# Reading substitutions in a minibinder against a Cyanovirin-N domain-containing protein

Target, a Cyanovirin-N domain-containing protein from Dikarya: MRFSALRTALCFNFLGMSLGIGVRYCNGLDMAGICFDVDLAAGACRNVDLSVNDQTHSATISGGNCVFWENANCGGDHTNQLDGRTMDFNNVCGGGWQKRISSFKCCDGNVANTWCAGSRPSCT

Starting 65-residue minibinder: QDPDVPRVVDFDPARDESVLRVRSERVLRQFLAFIENRPPDQALAYTVERLGPTVWNVIVQKAPQ

This is the structural model for those sequences.
């Protein structure tokens, strides 16, 4: 009985980790400098990793769209939806987003969620 | 996925701790040098766990000050 409960908990963890949007983020322009990979479930908020908490300048996104927030835990001001490659966050929102990102959240294109669809004005 | 960058495999916000998986010795050396060259007011502590011949976890925390 006890071993079955442990196996069930581990299975949930594996299932949660197997879905997602891929993000590579870097502390330099044009995917330069030191870069990190993360996979996210759609709708899951991710704080920028401690190792590059200094700043993010560029990112690539595969399998979905992401919104980037100024504060941790997907709080504060945020960008519009971005996908593909953002080679200079200074070009996002008309400027000023390089080195401003503390967290991000992504979606897989099912845009019923207001956070994903960018249904509010962004960049404000 | 590209094995040439560290992959974030865990983050514990309560402990302010990240676990990064590294799959090449070159990237490991570069990442550790990056950590070690940080200014003292941004210092990080780390532990390296070798998981296999070419696989490591690097556990990163804020350095005690």
């Amino acid at each position: 009985m006890r071993f079955s409960a442990l196996r069930t908990a581990l299975c949930f963890n594996f299932l949660g980790m197997s879905l997602g949007i891929g993000v590579r983020y870097c502390n330099g322009l044009d995917m330069a400098g030191i870069c990190f990979d993360v996979d996210l479930a759609a709708g899951a908020c991710r704080n920028v990793d401690l190792s590059v908490n200094d700043q993010t300048h560029s990112a690539t996104i595969s399998g979905g769209n992401c919104v980037f927030w100024e504060n941790a835990n997907c709080g504060g001001d945020h960008t519009n939806q971005l996908d593909g490659r953002t080679m200079d966050f200074n070009n996002v929102c008309g400027g000023g987003w390089q080195k401003r990102i503390s967290s991000f959240k992504c979606c897989d294109g099912n845009v019923a969620n207001t956070w994903c669809a960018g249904s509010r004005p962004s960049c404000t | 996925q590209d094995p040439d960058v560290p992959r974030v495999v865990d983050f514990d916000p309560a402990r302010d701790e990240s676990v990064l998986r590294v799959r090449s010795e070159r990237v490991l050396r570069q990442f550790l040098a990056f950590i070690e060259n940080r200014p003292p007011d941004q210092a990080l502590a780390y532990t390296v766990e070798r998981l296999g011949p070419t696989v490591w976890n690097v556990i990163v925390q804020k350095a005690p000050q």

Every structure and outcome here is computed, and none is measured.

## Round 1: F11Y

Is the F11Y variant predicted to outperform the starting design in binding the target? No, the two are about on par.

In the binder's first strand, F11 rests against target N47. Tyrosine adds a hydroxyl to the ring but makes no lasting contact, which suggests that the original packing contributes little. The starting design remains the baseline.

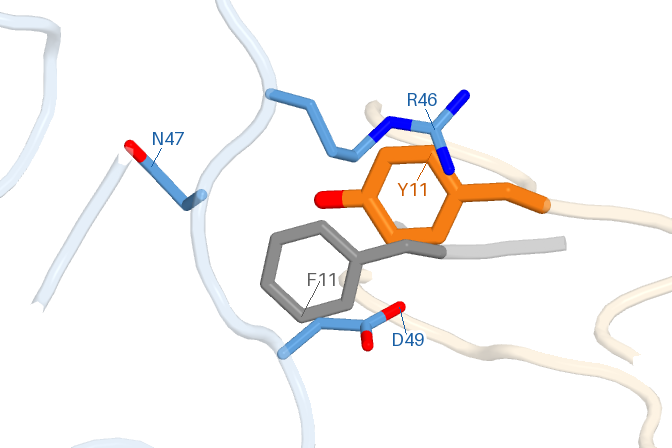
F11Y, with the old side chain in gray, the new one in orange, and target R46, N47 and D49 in blue. Dashes in these pictures mark polar contacts in a single prediction; some don't hold up in repeat predictions, and the text doesn't count them.

## Round 2: R38V

Should R38V be considered a gain-of-binding variant? No, it is predicted to lose binding heavily.

From a binder loop, R38 hydrogen-bonds to the backbone of target S51. With valine, no reliable bound arrangement emerges. A short, nonpolar side chain cannot supply that bond, a plausible cause of the loss.

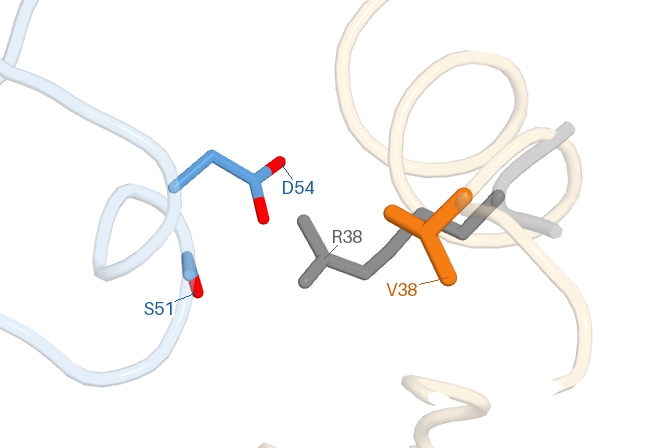
R38V overlaid on the baseline pose, with target S51 and D54.

## Round 3: F11Y/F34L

Is F11Y/F34L good or bad for predicted binding? Very good, and it becomes the baseline.

Binder Y11 now lies against target R46 and N47 and hydrogen-bonds to N47. In the binder's helix, F34 touches target I34 and S51, whereas the smaller leucine touches only I34. Hydrogen bonds also appear from binder D16 to target N47 and from binder R38 to the backbone of target L50.

Since F11Y alone is neutral, F34L appears to make the difference, by itself or together with the tyrosine. Less bulk may let neighboring residues settle closer to the target.

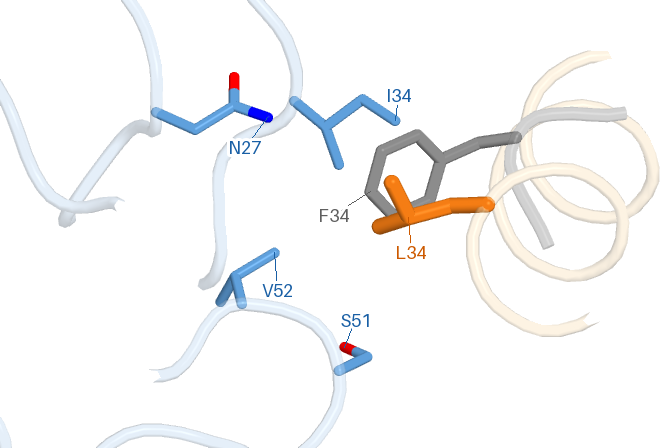
F34L with target N27, I34, S51 and V52.

## Round 4: L44F

Is L44F harmful or helpful to the modelled complex? Very harmful.

In the binder's third strand, both leucine and phenylalanine sit against target L50 and S51. Elsewhere, binder D2 loses its salt bridge to target R24, and the hydrogen bonds just gained by binder D16 and R38 disappear. The larger, rigid ring may push the binder out of alignment.

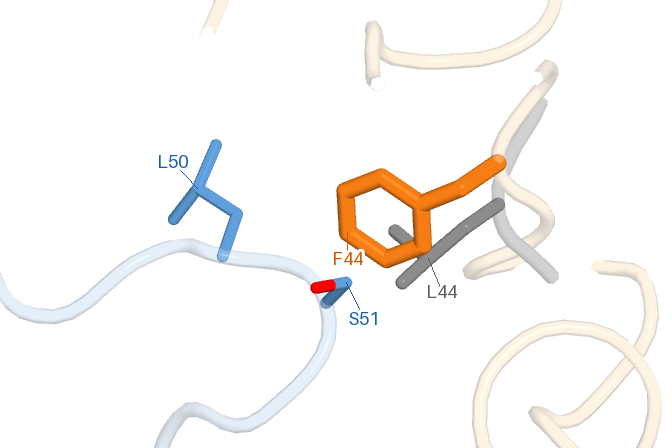
L44F with target L50 and S51.

## Round 5: L34R/K62D

Is L34R/K62D likely to make the binder stickier? No, it is predicted to be far less sticky.

In the baseline, binder L34 meets target I34, and K62, in the binder's fourth strand, leans on target L50. The variant cannot be placed on the target with confidence. Arginine brings charge to a nonpolar contact, while aspartate reverses lysine's charge and lacks its long hydrocarbon stem. Either substitution, or both, could be responsible.

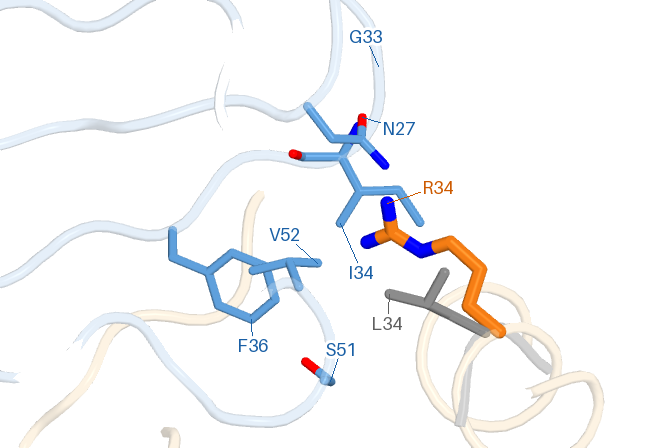
L34R overlaid on the baseline pose, with target N27, G33, I34, F36, S51 and V52.

## Round 6: L20K/V60Y

Does L20K/V60Y gain or lose affinity compared with the baseline? It loses a great deal of predicted affinity.

L20, in the binder's second strand, rests on target F36, while V60, in its fourth, only grazes target D49 and L50. The variant has no convincing binding mode. Lysine may put charge against an aromatic surface and tyrosine may crowd the interface, but this pair cannot separate the effects.

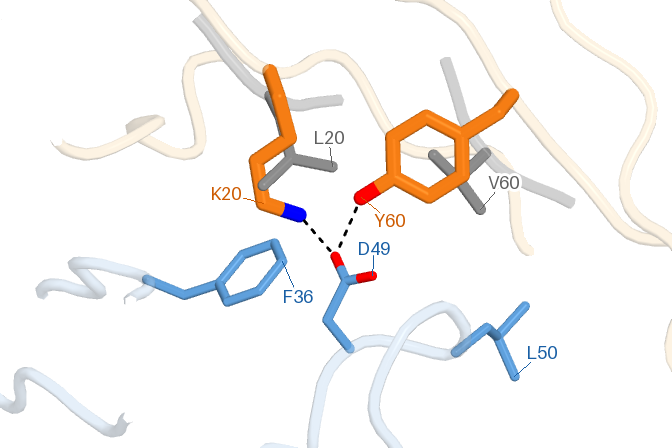
L20K/V60Y with target F36, D49 and L50.

## Round 7: F31H

Is it correct to say that F31H outperforms the baseline in predicted binding? No, it performs about equally and is not carried forward.

In the binder's helix, histidine preserves the contact that F31 makes with target F36 and adds a hydrogen bond to target S51. Binder D16 gains packing against target N47, while binder P6 loses its contact with F36. These shifts may cancel out, and either flat ring seems acceptable.

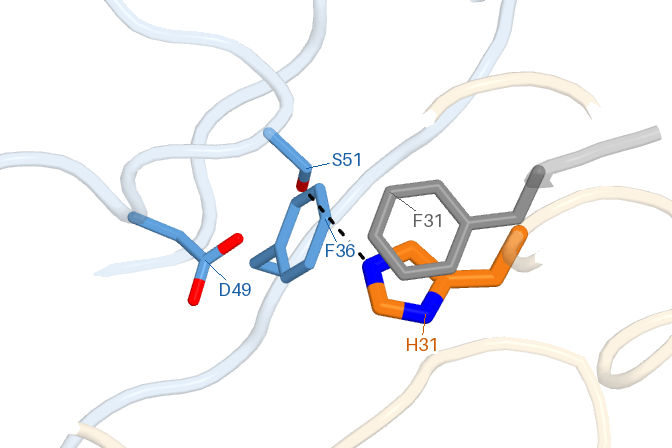
F31H with target F36, D49 and S51.

## Round 8: R7H/K62Y

Does R7H/K62Y count as a gain-of-binding variant? No, its computed binding falls sharply.

In the binder's first strand, R7 forms salt bridges with target D37 and D39, while binder K62 contacts target L50. The variant yields no dependable complex. Histidine is shorter than arginine and mostly uncharged, so losing the bridges is a reasonable explanation, although the bulky Y62 could also contribute.

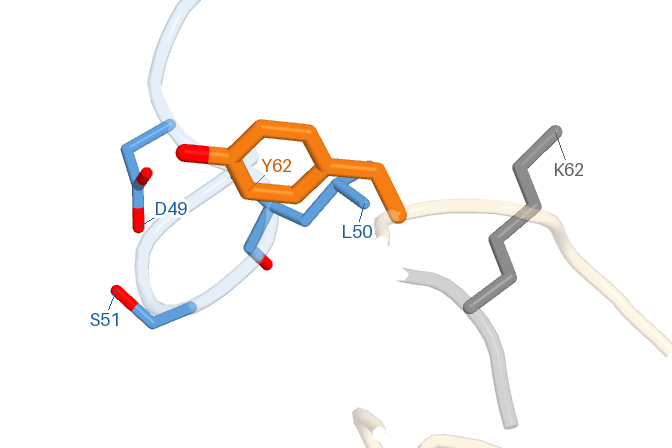
K62Y overlaid on the baseline pose, with target D49, L50 and S51.

## Round 9: V60Y

Good or bad for predicted binding: V60Y on its own? Very bad.

Binder V60 only brushes target D49 and L50, yet tyrosine here leaves the binder without a well-defined position on the target. Light contact need not mean there is room for a large ring. This substitution is enough to account for round 6, so the effect of L20K remains unknown.

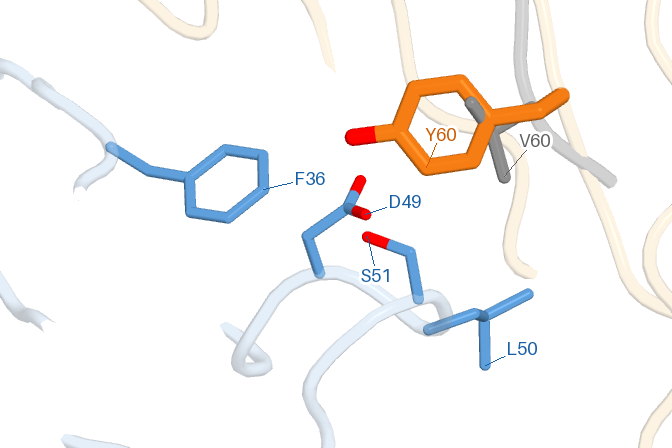
V60Y overlaid on the baseline pose, with target F36, D49, L50 and S51.

## Round 10: Y11T

Does Y11T harm or help the modelled complex? Neither; it is roughly neutral, and the baseline keeps Y11.

Threonine gives up the tyrosine's contacts with target R46 and N47, and binder D16 loses its hold on target N47 and L50. Meanwhile, binder L20 and V60 settle against target D49 and L50, respectively. That new packing may compensate, and a ring at binder position 11 appears dispensable.

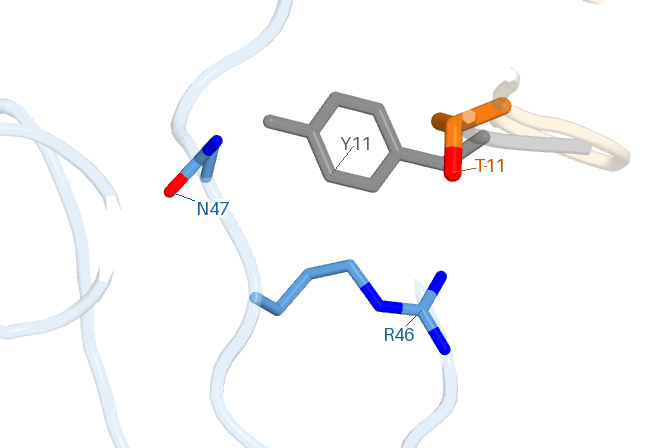
Y11T with target R46 and N47.

## Round 11: L20Y

Is L20Y likely to make the binder stickier toward the target? No, it is expected to be less sticky.

Like leucine, binder Y20 rests on target F36, and it adds a hydrogen bond to target S51. The contacts alone do not explain the decline. The ring may be too bulky here, or burying its hydroxyl may cost more than the bond repays.

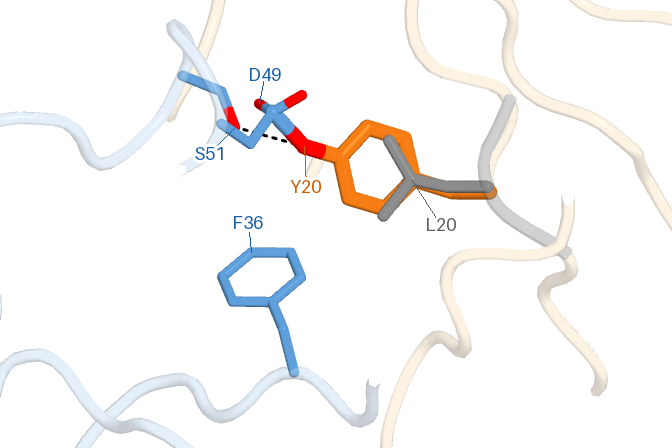
L20Y with target F36, D49 and S51.

## Round 12: P6K

Does P6K gain or lose affinity relative to the baseline? It loses predicted affinity by a wide margin.

In the binder's first strand, P6 lies against target F36 and shares a backbone hydrogen bond with target D37. Lysine keeps both and adds a backbone bond to target C35. Packing against target S51 passes from binder R38 to binder L34. These contacts offer no clear explanation, though holding a charge beside the nonpolar F36 ring may be costly.

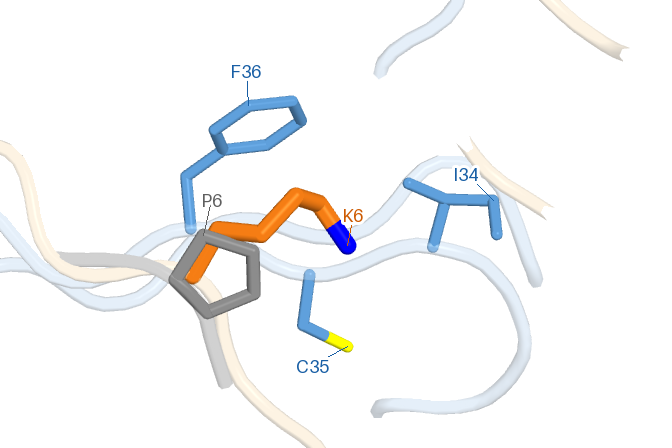
P6K with target I34, C35 and F36.

## Round 13: R38Y

Is R38Y predicted to outperform the baseline in binding? No, it underperforms severely.

Binder R38 hydrogen-bonds to the backbone of target L50 and S51 and also presses against S51. With tyrosine, no trustworthy bound structure emerges. Since both valine and tyrosine fare poorly, the site probably depends on arginine's flexible reach and multiple hydrogen-bond donors.

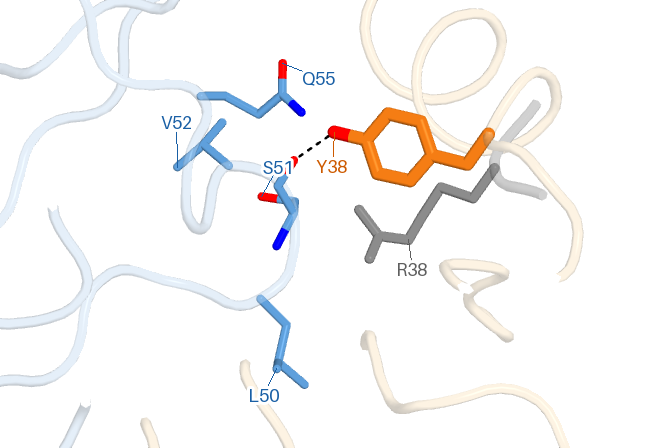
R38Y overlaid on the baseline pose, with target L50, S51, V52 and Q55.

## Round 14: P6I

Should P6I be considered a gain-of-binding variant? Yes, it gains predicted binding and becomes the baseline.

Isoleucine retains proline's contacts with target F36 and D37. Unlike proline, it has a backbone NH, and a backbone hydrogen bond to target C35 appears. Lysine makes that bond too, so the benefit probably requires a nonpolar side chain beside F36.

Elsewhere, binder L20 gains packing with target D49, and binder L34 replaces R38 against target S51. Binder R7 loses packing with target D37, and binder D16 loses its hydrogen bond to target N47.

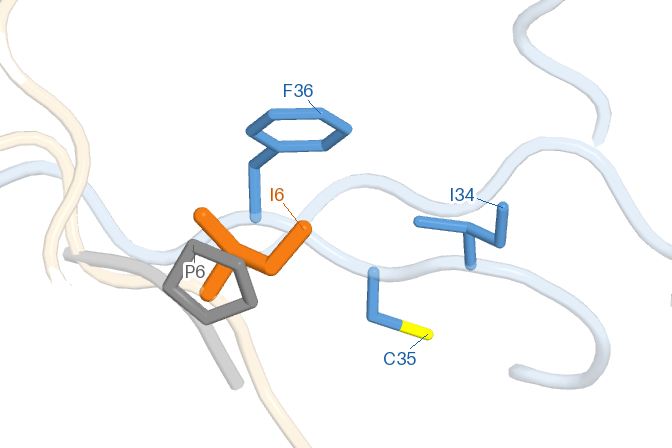
P6I with target I34, C35 and F36.

## Round 15: L20S

Is L20S good or bad for predicted binding? Good, and it joins the baseline.

Binder L20 contacts target F36 and D49, whereas serine merely skims D49. Binder R7 gains a salt bridge to target D37, and binder D16 both hydrogen-bonds to and packs against target N47. Target S51 loses its packing with binder L34 and its backbone bond with binder R38. Given the decline with tyrosine, a small side chain may help by letting nearby polar contacts form.

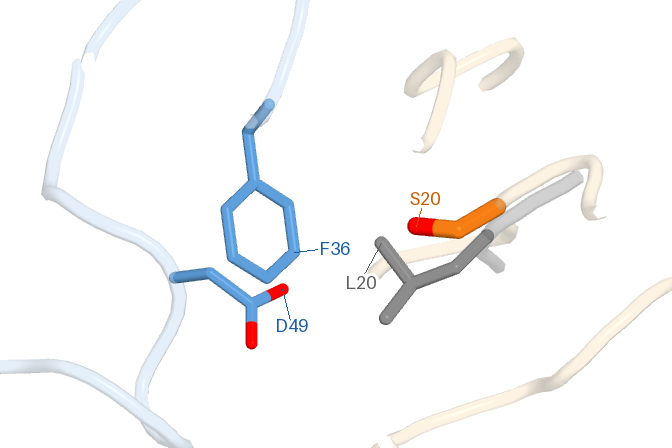
L20S with target F36 and D49.

## Round 16: Y11D

Is Y11D harmful or helpful to the modelled complex? Very harmful, so Y11 stays.

In this baseline, binder Y11 leans on target R46. Aspartate might seem a natural partner for that arginine, but the variant finds no reliable placement. Because threonine is tolerated in round 10, charge is a likelier cause than loss of the ring, perhaps through repulsion from target D49 or binder D16.

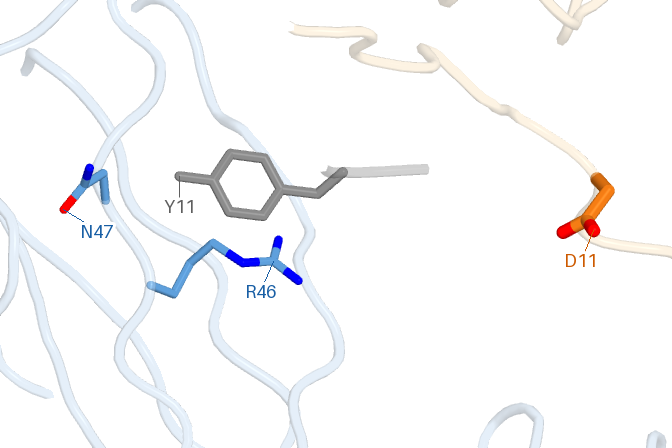
Y11D overlaid on the baseline pose, with target R46 and N47.

## What this target wants from a binder

The best design of the series carries P6I/F11Y/L20S/F34L. It ranks far above the start, and its interface is predicted with confidence.

Final sequence: QDPDVIRVVDYDPARDESVSRVRSERVLRQFLALIENRPPDQALAYTVERLGPTVWNVIVQKAPQ

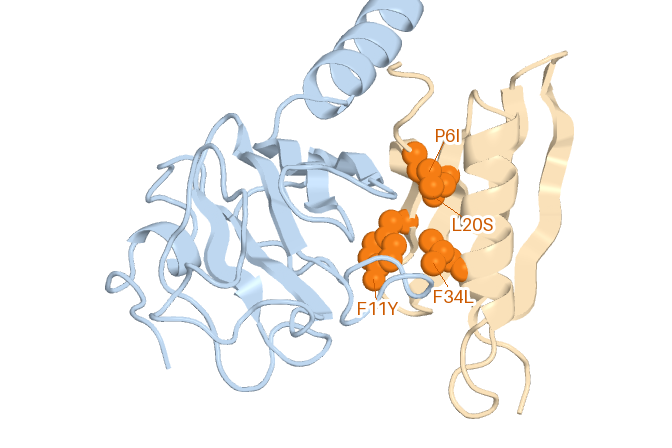
The whole final complex, with the target in pale blue, the binder in pale orange, and the side chains of P6I/F11Y/L20S/F34L as orange spheres.

The predictions favor a first strand that pairs with the backbone of target C35 and D37, with nonpolar binder residues V5, I6 and V8 covering the surface around target F36 and V38. Complementary charges accompany this pairing: binder D2 meets target R24, and binder R7 meets target D37 and D39, although neither is tested alone.

Along target L50 and S51, they favor arginine at binder position 38 and leucine at 44. In the binder's helix, position 34 does well with leucine against target I34, and 31 accepts phenylalanine or histidine against target F36. Binder position 20 does best with a small serine, while 11 tolerates several uncharged side chains.

The predictions disfavor aromatic bulk at binder positions 20, 44 and 60, lysine at 6, aspartate at 11, and replacement of R38. Substitutions at binder K62 fare poorly, but only in pairs, so its own role is unresolved. An added hydrogen bond is no guarantee of better predicted binding, since the side chain's size and charge must also suit the site.